User: The target is dihydrofolate reductase from an unclassified Candidatus Omnitrophota bacterium.

Target sequence: MLFHIVAVANNRVIGRANRLPWHFPRDLQHFKATTLGQTVIMGLKTFESLGCKALPGRDNIVLDRSGQNPYPGQTYFTSLEEALKHVRTKDSFIIGGAELYRTTIDLVDGIYLTRIHADYDGDVLYPEIPPVFTEKKRLKLQDDPVLEVIYYEKVKKTGCCCCE

Starting minibinder: QPAKKYTEKEIYEIGKDVFGEFVRGIYLVPEGITESEVQKIFEEIAKIAIKELGSLELTEEELKEELRKIIIKYLRNN

Computed backbone of the complex, before any changes:
Amino acid sequence: MLFHIVAVANNRVIGRANRLPWHFPRDLQHFKATTLGQTVIMGLKTFESLGCKALPGRDNIVLDRSGQNPYPGQTYFTSLEEALKHVRTKDSFIIGGAELYRTTIDLVDGIYLTRIHADYDGDVLYPEIPPVFTEKKRLKLQDDPVLEVIYYEKVKKTGCCCCE
Amino acid sequence: QPAKKYTEKEIYEIGKDVFGEFVRGIYLVPEGITESEVQKIFEEIAKIAIKELGSLELTEEELKEELRKIIIKYLRNN
Repeated sequence: MLFHIVAVANNRVIGRANRLPWHFPRDLQHFKATTLGQTVIMGLKTFESLGCKALPGRDNIVLDRSGQNPYPGQTYFTSLEEALKHVRTKDSFIIGGAELYRTTIDLVDGIYLTRIHADYDGDVLYPEIPPVFTEKKRLKLQDDPVLEVIYYEKVKKTGCCCCE
Repeated sequence: QPAKKYTEKEIYEIGKDVFGEFVRGIYLVPEGITESEVQKIFEEIAKIAIKELGSLELTEEELKEELRKIIIKYLRNN
């Protein structure tokens, strides 16, 4: 199955333009536990934010439309469609960045969203979650600030309004 | 925004802001890295940036891009 995994502050902020690093250990633990042994799919800027290194214990895929792979040896595709043909794990997680989240939110089966109950200034936003997604699980990771993991699942149409 | 020469303090503070884009990745790639080790990584990068950029005239956007290149190079090689 295909998922988003993302941490958002208030107002859907996911990128930082502020002066301090965004670091929450309980969110990092959740991210590692959820994605380990699976596939992670990311844009080129997100890969660079990892120091151009693969996340250990996961299949790493970089997406970049240019078709010119600047990091030989890294699994690389120009589209999500091509990448998904080469996935070898049960689940795949889109881990960013903002452009990839925006263009793929209608394609994923579910969303693992960590809410950070704090205000951060930022110019990079996670898209509004479409109403086809419904909350299925919620787990509080910590207090102060409150961190919650929310699992959203895409609802299949089972009762058709037009079946009268 | 006009080009200017940045002070060491300005390069350090702007470098800290740009470095924040990489902090999550630094914690995710290696196992068991500490906050002290992350701070040490930034201090090494800041020393390089001050040395390489301190004599240049740059716009703020050019400075941030050069800082990002220095950070990526350091993290990739270390």

Advisor: All the structures and binding effects discussed here are computer predictions, not measurements.

User: What does E13M do to the starting design?

Advisor: It ranks about the same, so the starting design remains the current lead. Position 13 lies in the binder's first helix, and neither glutamate nor methionine keeps up a contact with the target there. Trading a charge for a hydrophobic side chain seems to matter little when neither has a partner.

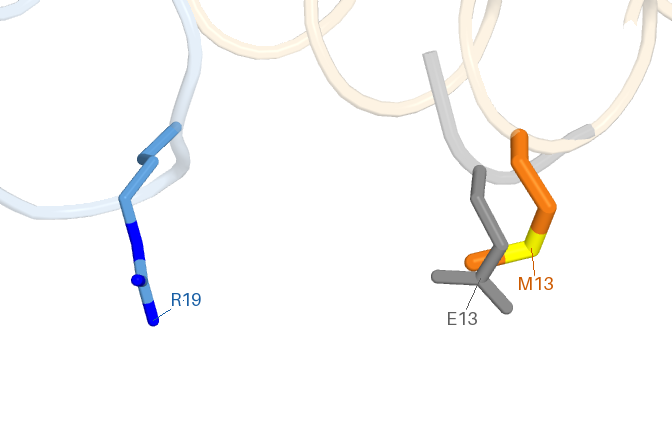
E13M is shown near the target's Arg19, with the old side chain in gray, the new one in orange and the target in blue. Throughout, dashed lines are the polar contacts of just the one model drawn; the text goes by what most predictions agree on, which may be fewer bonds.

User: What about I11L + E35D?

Advisor: This variant ranks higher and becomes the current lead, with both changes carried forward. Position 11, in the first helix, stays clear of the target with either side chain. Position 35, in the second helix, only grazes the target's His23 as glutamate or as the shorter aspartate. The new contact appears elsewhere, as the binder's Phe19 settles against the target's Trp22. A small shift that brings these aromatic rings together could explain the gain, but this comparison cannot assign it to either change.

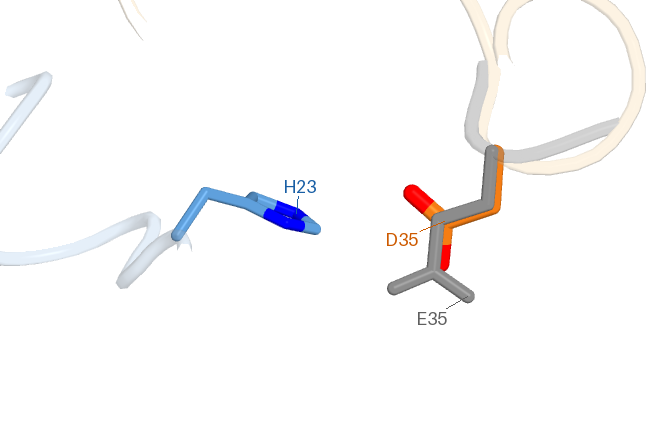
A close-up shows E35D beside the target's His23.

User: How does G54S fare?

Advisor: It is predicted to weaken binding and is dropped. Neither Gly54 nor Ser54, in the binder's second helix, engages the target, yet the binder's Phe19 loses its contact with the target's Trp22. Glycine tolerates tight spaces and backbone angles that other residues do not, so serine may disturb the fold enough to move that ring.

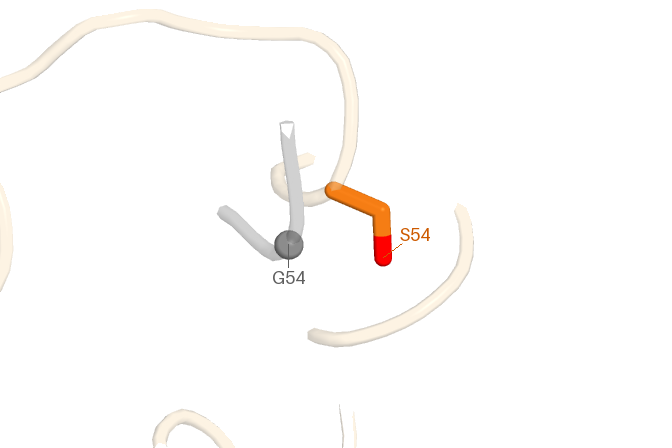
G54S is shown with no target residue close enough to draw.

User: And P30N?

Advisor: The variant is expected to be a much stronger binder, and it takes over as the current lead. Position 30 sits in the loop after the binder's first helix and makes no lasting target contact as proline or asparagine. Its neighbor Glu31, however, now forms salt bridges with the target's Lys32 and Arg58, while the binder's Leu28 gives up its contact with that lysine. Proline restricts the backbone, so replacing it probably lets the loop present its acidic side chain to this positively charged patch.

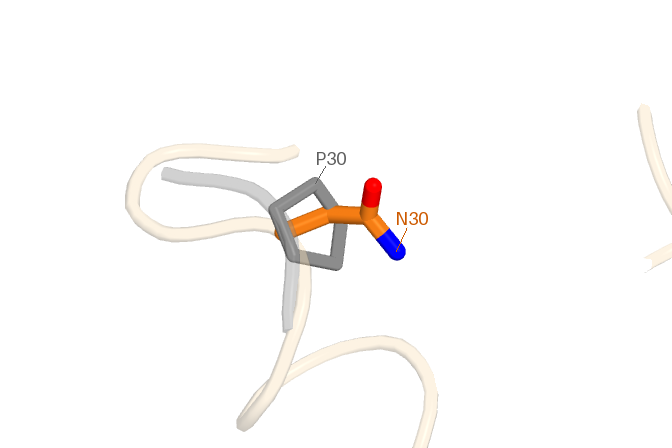
The view centers on P30N, with no target residue in drawing range.

User: What happens with F22Y + L75K?

Advisor: It ranks far lower, and neither change is kept. In the current lead, Phe22 of the first helix rests against the target's helical residues Glu48 and Ser49. Tyrosine retains Ser49 but loses Glu48, perhaps because its added hydroxyl fits poorly. In the third helix, Lys75 preserves both Leu75's contact with the target's Gly51 and its backbone hydrogen bond to the target's Lys53, though it brings positive charge toward that lysine. Either change, or both, could be responsible.

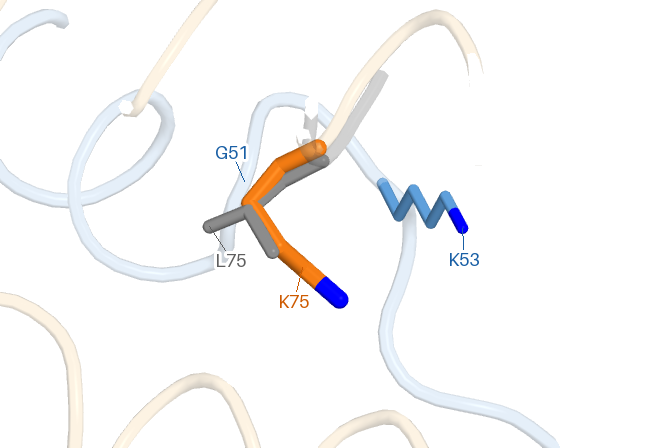
L75K appears with the target's Gly51 and Lys53.

User: What is the effect of E57K?

Advisor: It is predicted to be harmless but no help, so the current lead stands. Position 57 is in the loop between the binder's second and third helices, and neither side chain holds on to the target. That distance from the interface probably explains why even a charge reversal is tolerated.

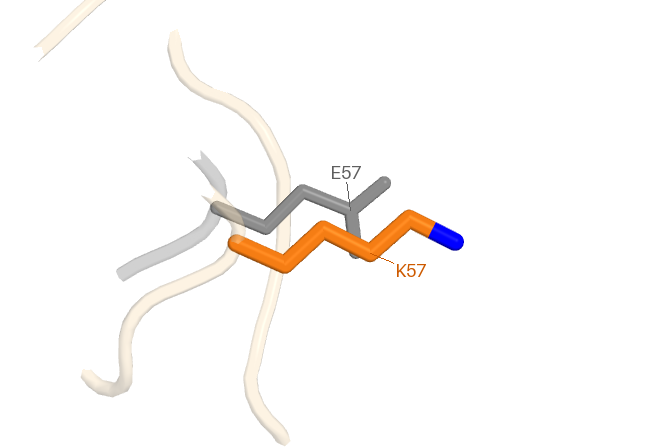
E57K is drawn alone, as no target residue lies near enough.

User: How about K64R?

Advisor: The ranking hardly moves, and the change is not adopted. Lys64, in the binder's third helix, has no regular partner on the target. Arginine comes close to the target's Arg16, placing two positive charges near each other. Any repulsion appears too mild to register, possibly because both side chains are flexible.

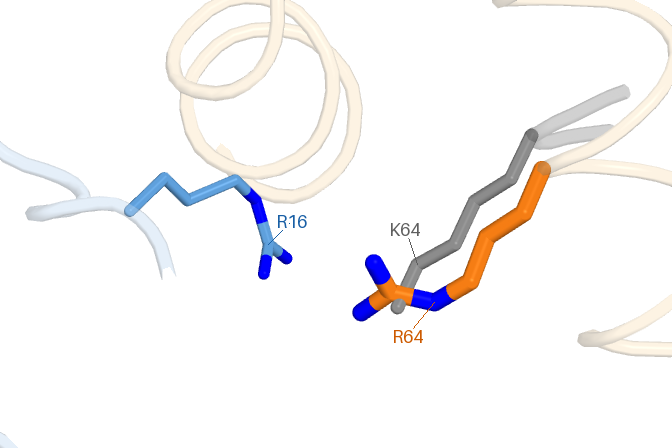
K64R is pictured with the target's Arg16.

User: What does I72N do?

Advisor: It is predicted to weaken binding sharply, so Ile72 stays. This third-helix isoleucine lies against the target's Glu48. Asparagine replaces that packing with a hydrogen bond to the backbone of Glu48, and farther away the binder's Glu31 loses its salt bridge to the target's Arg58. The hydrogen bond is apparently a poor trade for a nonpolar fit, since a polar group must shed water to form it. Asparagine is also less suited to a helix.

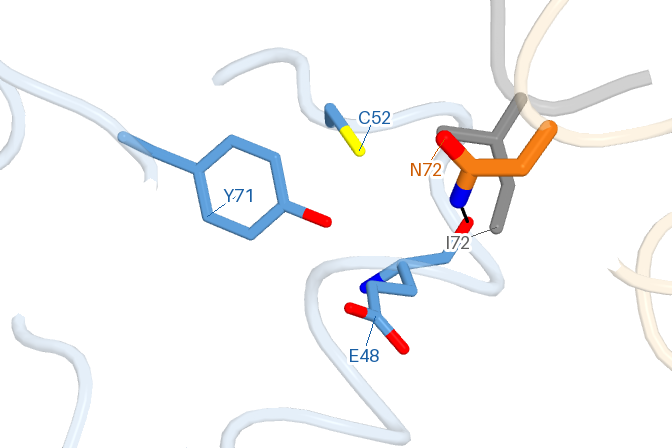
I72N is shown among the target's Glu48, Cys52 and Tyr71.

User: And G25Y?

Advisor: This variant ranks lower and is set aside. Gly25, in the binder's first helix, just brushes the target's Ser49 and Leu50. Tyrosine presses against both and reaches the target's Thr46 too, but the binder's Phe22 comes away from the target's Glu48. The likely reading is that glycine lets the helix sit close, whereas a bulky ring gains its contacts by displacing a neighbor.

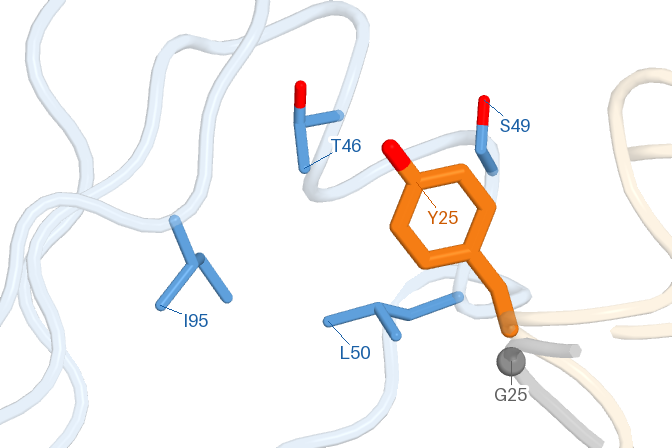
G25Y is seen with the target's Thr46, Ser49, Leu50 and Ile95.

User: What comes of F22K + E31Q?

Advisor: A much weaker binder is expected, and both changes are discarded. The binder's Lys22 keeps the contact with the target's Ser49 but loses the one Phe22 has with Glu48, and it forms no salt bridge with that acid. In the binder's loop, Gln31 still lies against the target's Lys32 and hydrogen bonds to it, but a neutral amide cannot maintain the salt bridges to Lys32 and Arg58. Both the lost ring and the lost charge are plausible causes, and their shares cannot be separated.

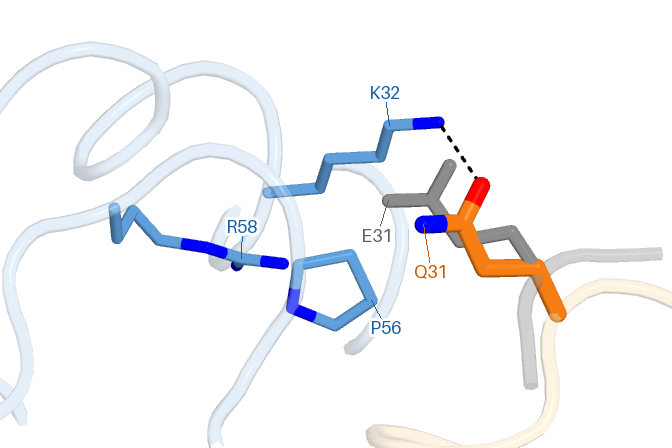
E31Q is displayed with the target's Lys32, Pro56 and Arg58.

User: How does F22L + V23L turn out?

Advisor: The pair is predicted to be very harmful, leaving the current lead in place. Both positions are in the binder's first helix. Leu22 touches the target's Ser49 but no longer Glu48. Val23 sits against the target's Trp22, whereas the longer Leu23 meets Pro21 instead, and the binder's Phe19 also parts from Trp22. Both replacements are hydrophobic, which suggests that shape matters here as well as nonpolar character, although neither is assessed alone.

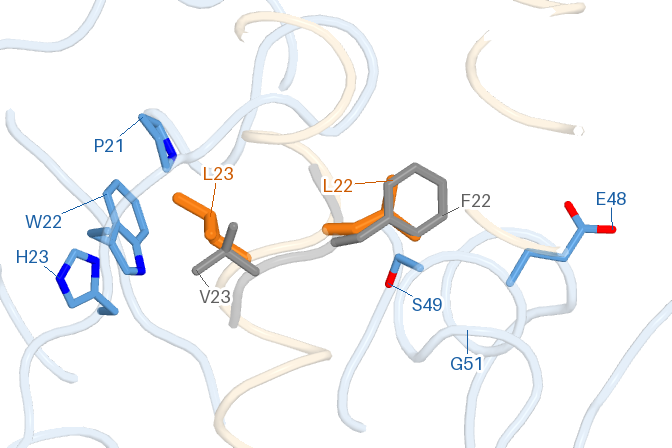
F22L + V23L is shown with the target's Pro21, Trp22, His23, Glu48, Ser49 and Gly51.

User: What about D17Q?

Advisor: It ranks level with the current lead and is not carried forward. The binder's Asp17, in the first helix, forms a salt bridge with the target's Arg16 in the starting design, but in the current lead it only skims Arg16 and Asn18. Glutamine leans more fully on Asn18. Giving up the charge probably costs little because it is hardly in use, and the new contact brings no evident gain.

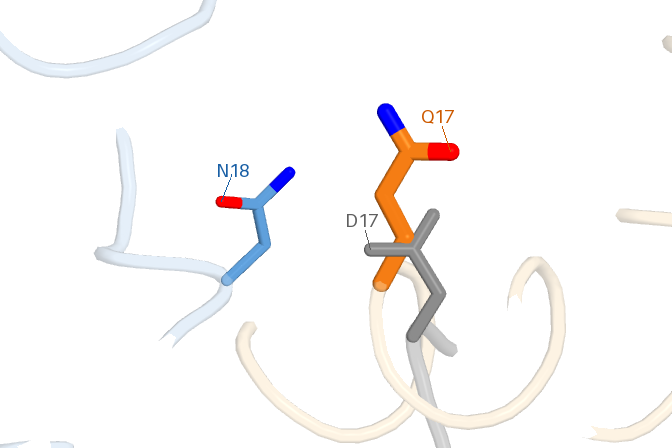
D17Q is drawn next to the target's Asn18.

User: What is the outcome of Y27F?

Advisor: Predicted binding is essentially unchanged, and Tyr27 stays. Either ring at this first-helix position lies against the target's His23 and Leu28, so the hydroxyl looks dispensable. The salt bridge from the binder's Glu31 to the target's Arg58 also disappears without an evident penalty. Its loss is therefore unlikely to account by itself for the drop with I72N.

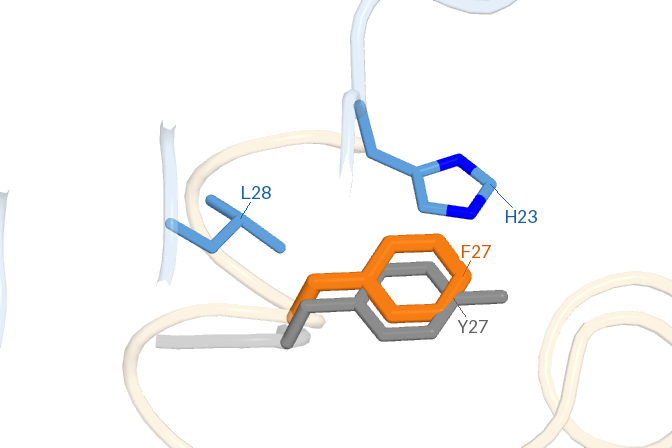
Y27F appears beside the target's His23 and Leu28.

User: And P2E?

Advisor: This change is predicted to be neutral, and the current lead holds. Position 2 is in the loop at the binder's N-terminus, where neither proline nor glutamate engages the target. Unlike position 30, it has no immediate neighbor at the interface that might benefit from a freer backbone.

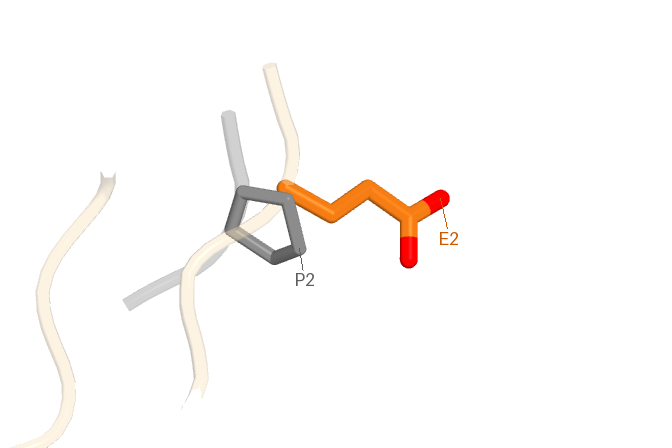
P2E is pictured with no target residue near enough to include.

User: What does L11I do?

Advisor: It ranks about the same, so Leu11 is retained. The change restores the original first-helix isoleucine, and neither side chain has a persistent target contact. This hints that E35D matters more in the gain from I11L + E35D, though the comparison now includes Asn30 and cannot settle the point.

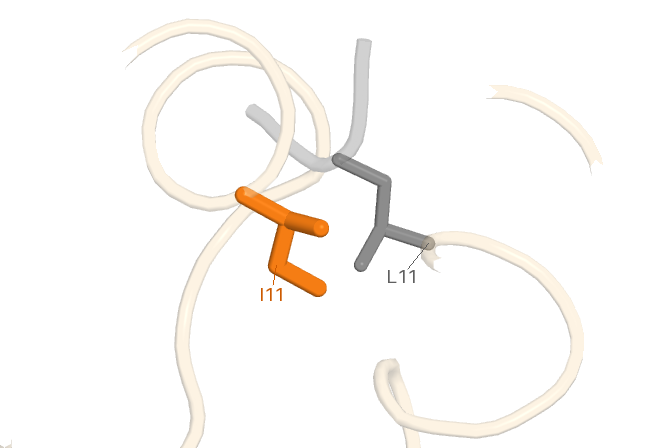
L11I is shown without target residues, as none is close enough.

User: Which design is best overall, and what does this target want from a binder?

Advisor: The best carries I11L + P30N + E35D. It ranks far higher than the start, and its interface is predicted with confidence.

Final sequence: QPAKKYTEKELYEIGKDVFGEFVRGIYLVNEGITDSEVQKIFEEIAKIAIKELGSLELTEEELKEELRKIIIKYLRNN

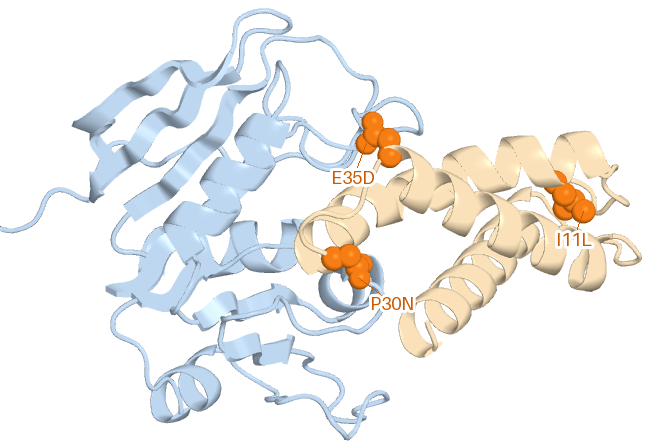
The whole final complex shows the target in pale blue, the binder in pale orange and the side chains that differ from the start as orange spheres.

The predictions favor a closely fitting, largely nonpolar face on the binder's first helix. Phe19 and Val23, joined by Lys16, cover the target's Trp22. Phe22 meets the target's Glu48 and Ser49, with tiny Gly25 leaving room nearby. Position 27 accepts either tyrosine or phenylalanine against the target's His23 and Leu28. From the third helix, nonpolar Ile72 is preferred to asparagine against the target's Glu48.

The favored loop has asparagine rather than proline at position 30, and an acidic Glu31 facing the target's Lys32 and Arg58.

Other contacts persist, though no variant isolates their value. The binder's Arg24 pairs with the target's Asp27, its Leu28 meets the target's Leu28 and Phe31, and its Val29 meets Leu50 and Lys53. Its Leu75 and Arg76 lie against the target's Gly51, Cys52 and Tyr71.

The predictions argue against bulk at binder position 25, a small polar side chain at 72 and serine in place of Gly54. Replacing Phe22 also looks risky, since every variant that does so loses its contact with the target's Glu48 and ranks far lower, although each carries a second change. The swaps at binder positions 2, 13, 17, 57 and 64 make little predicted difference.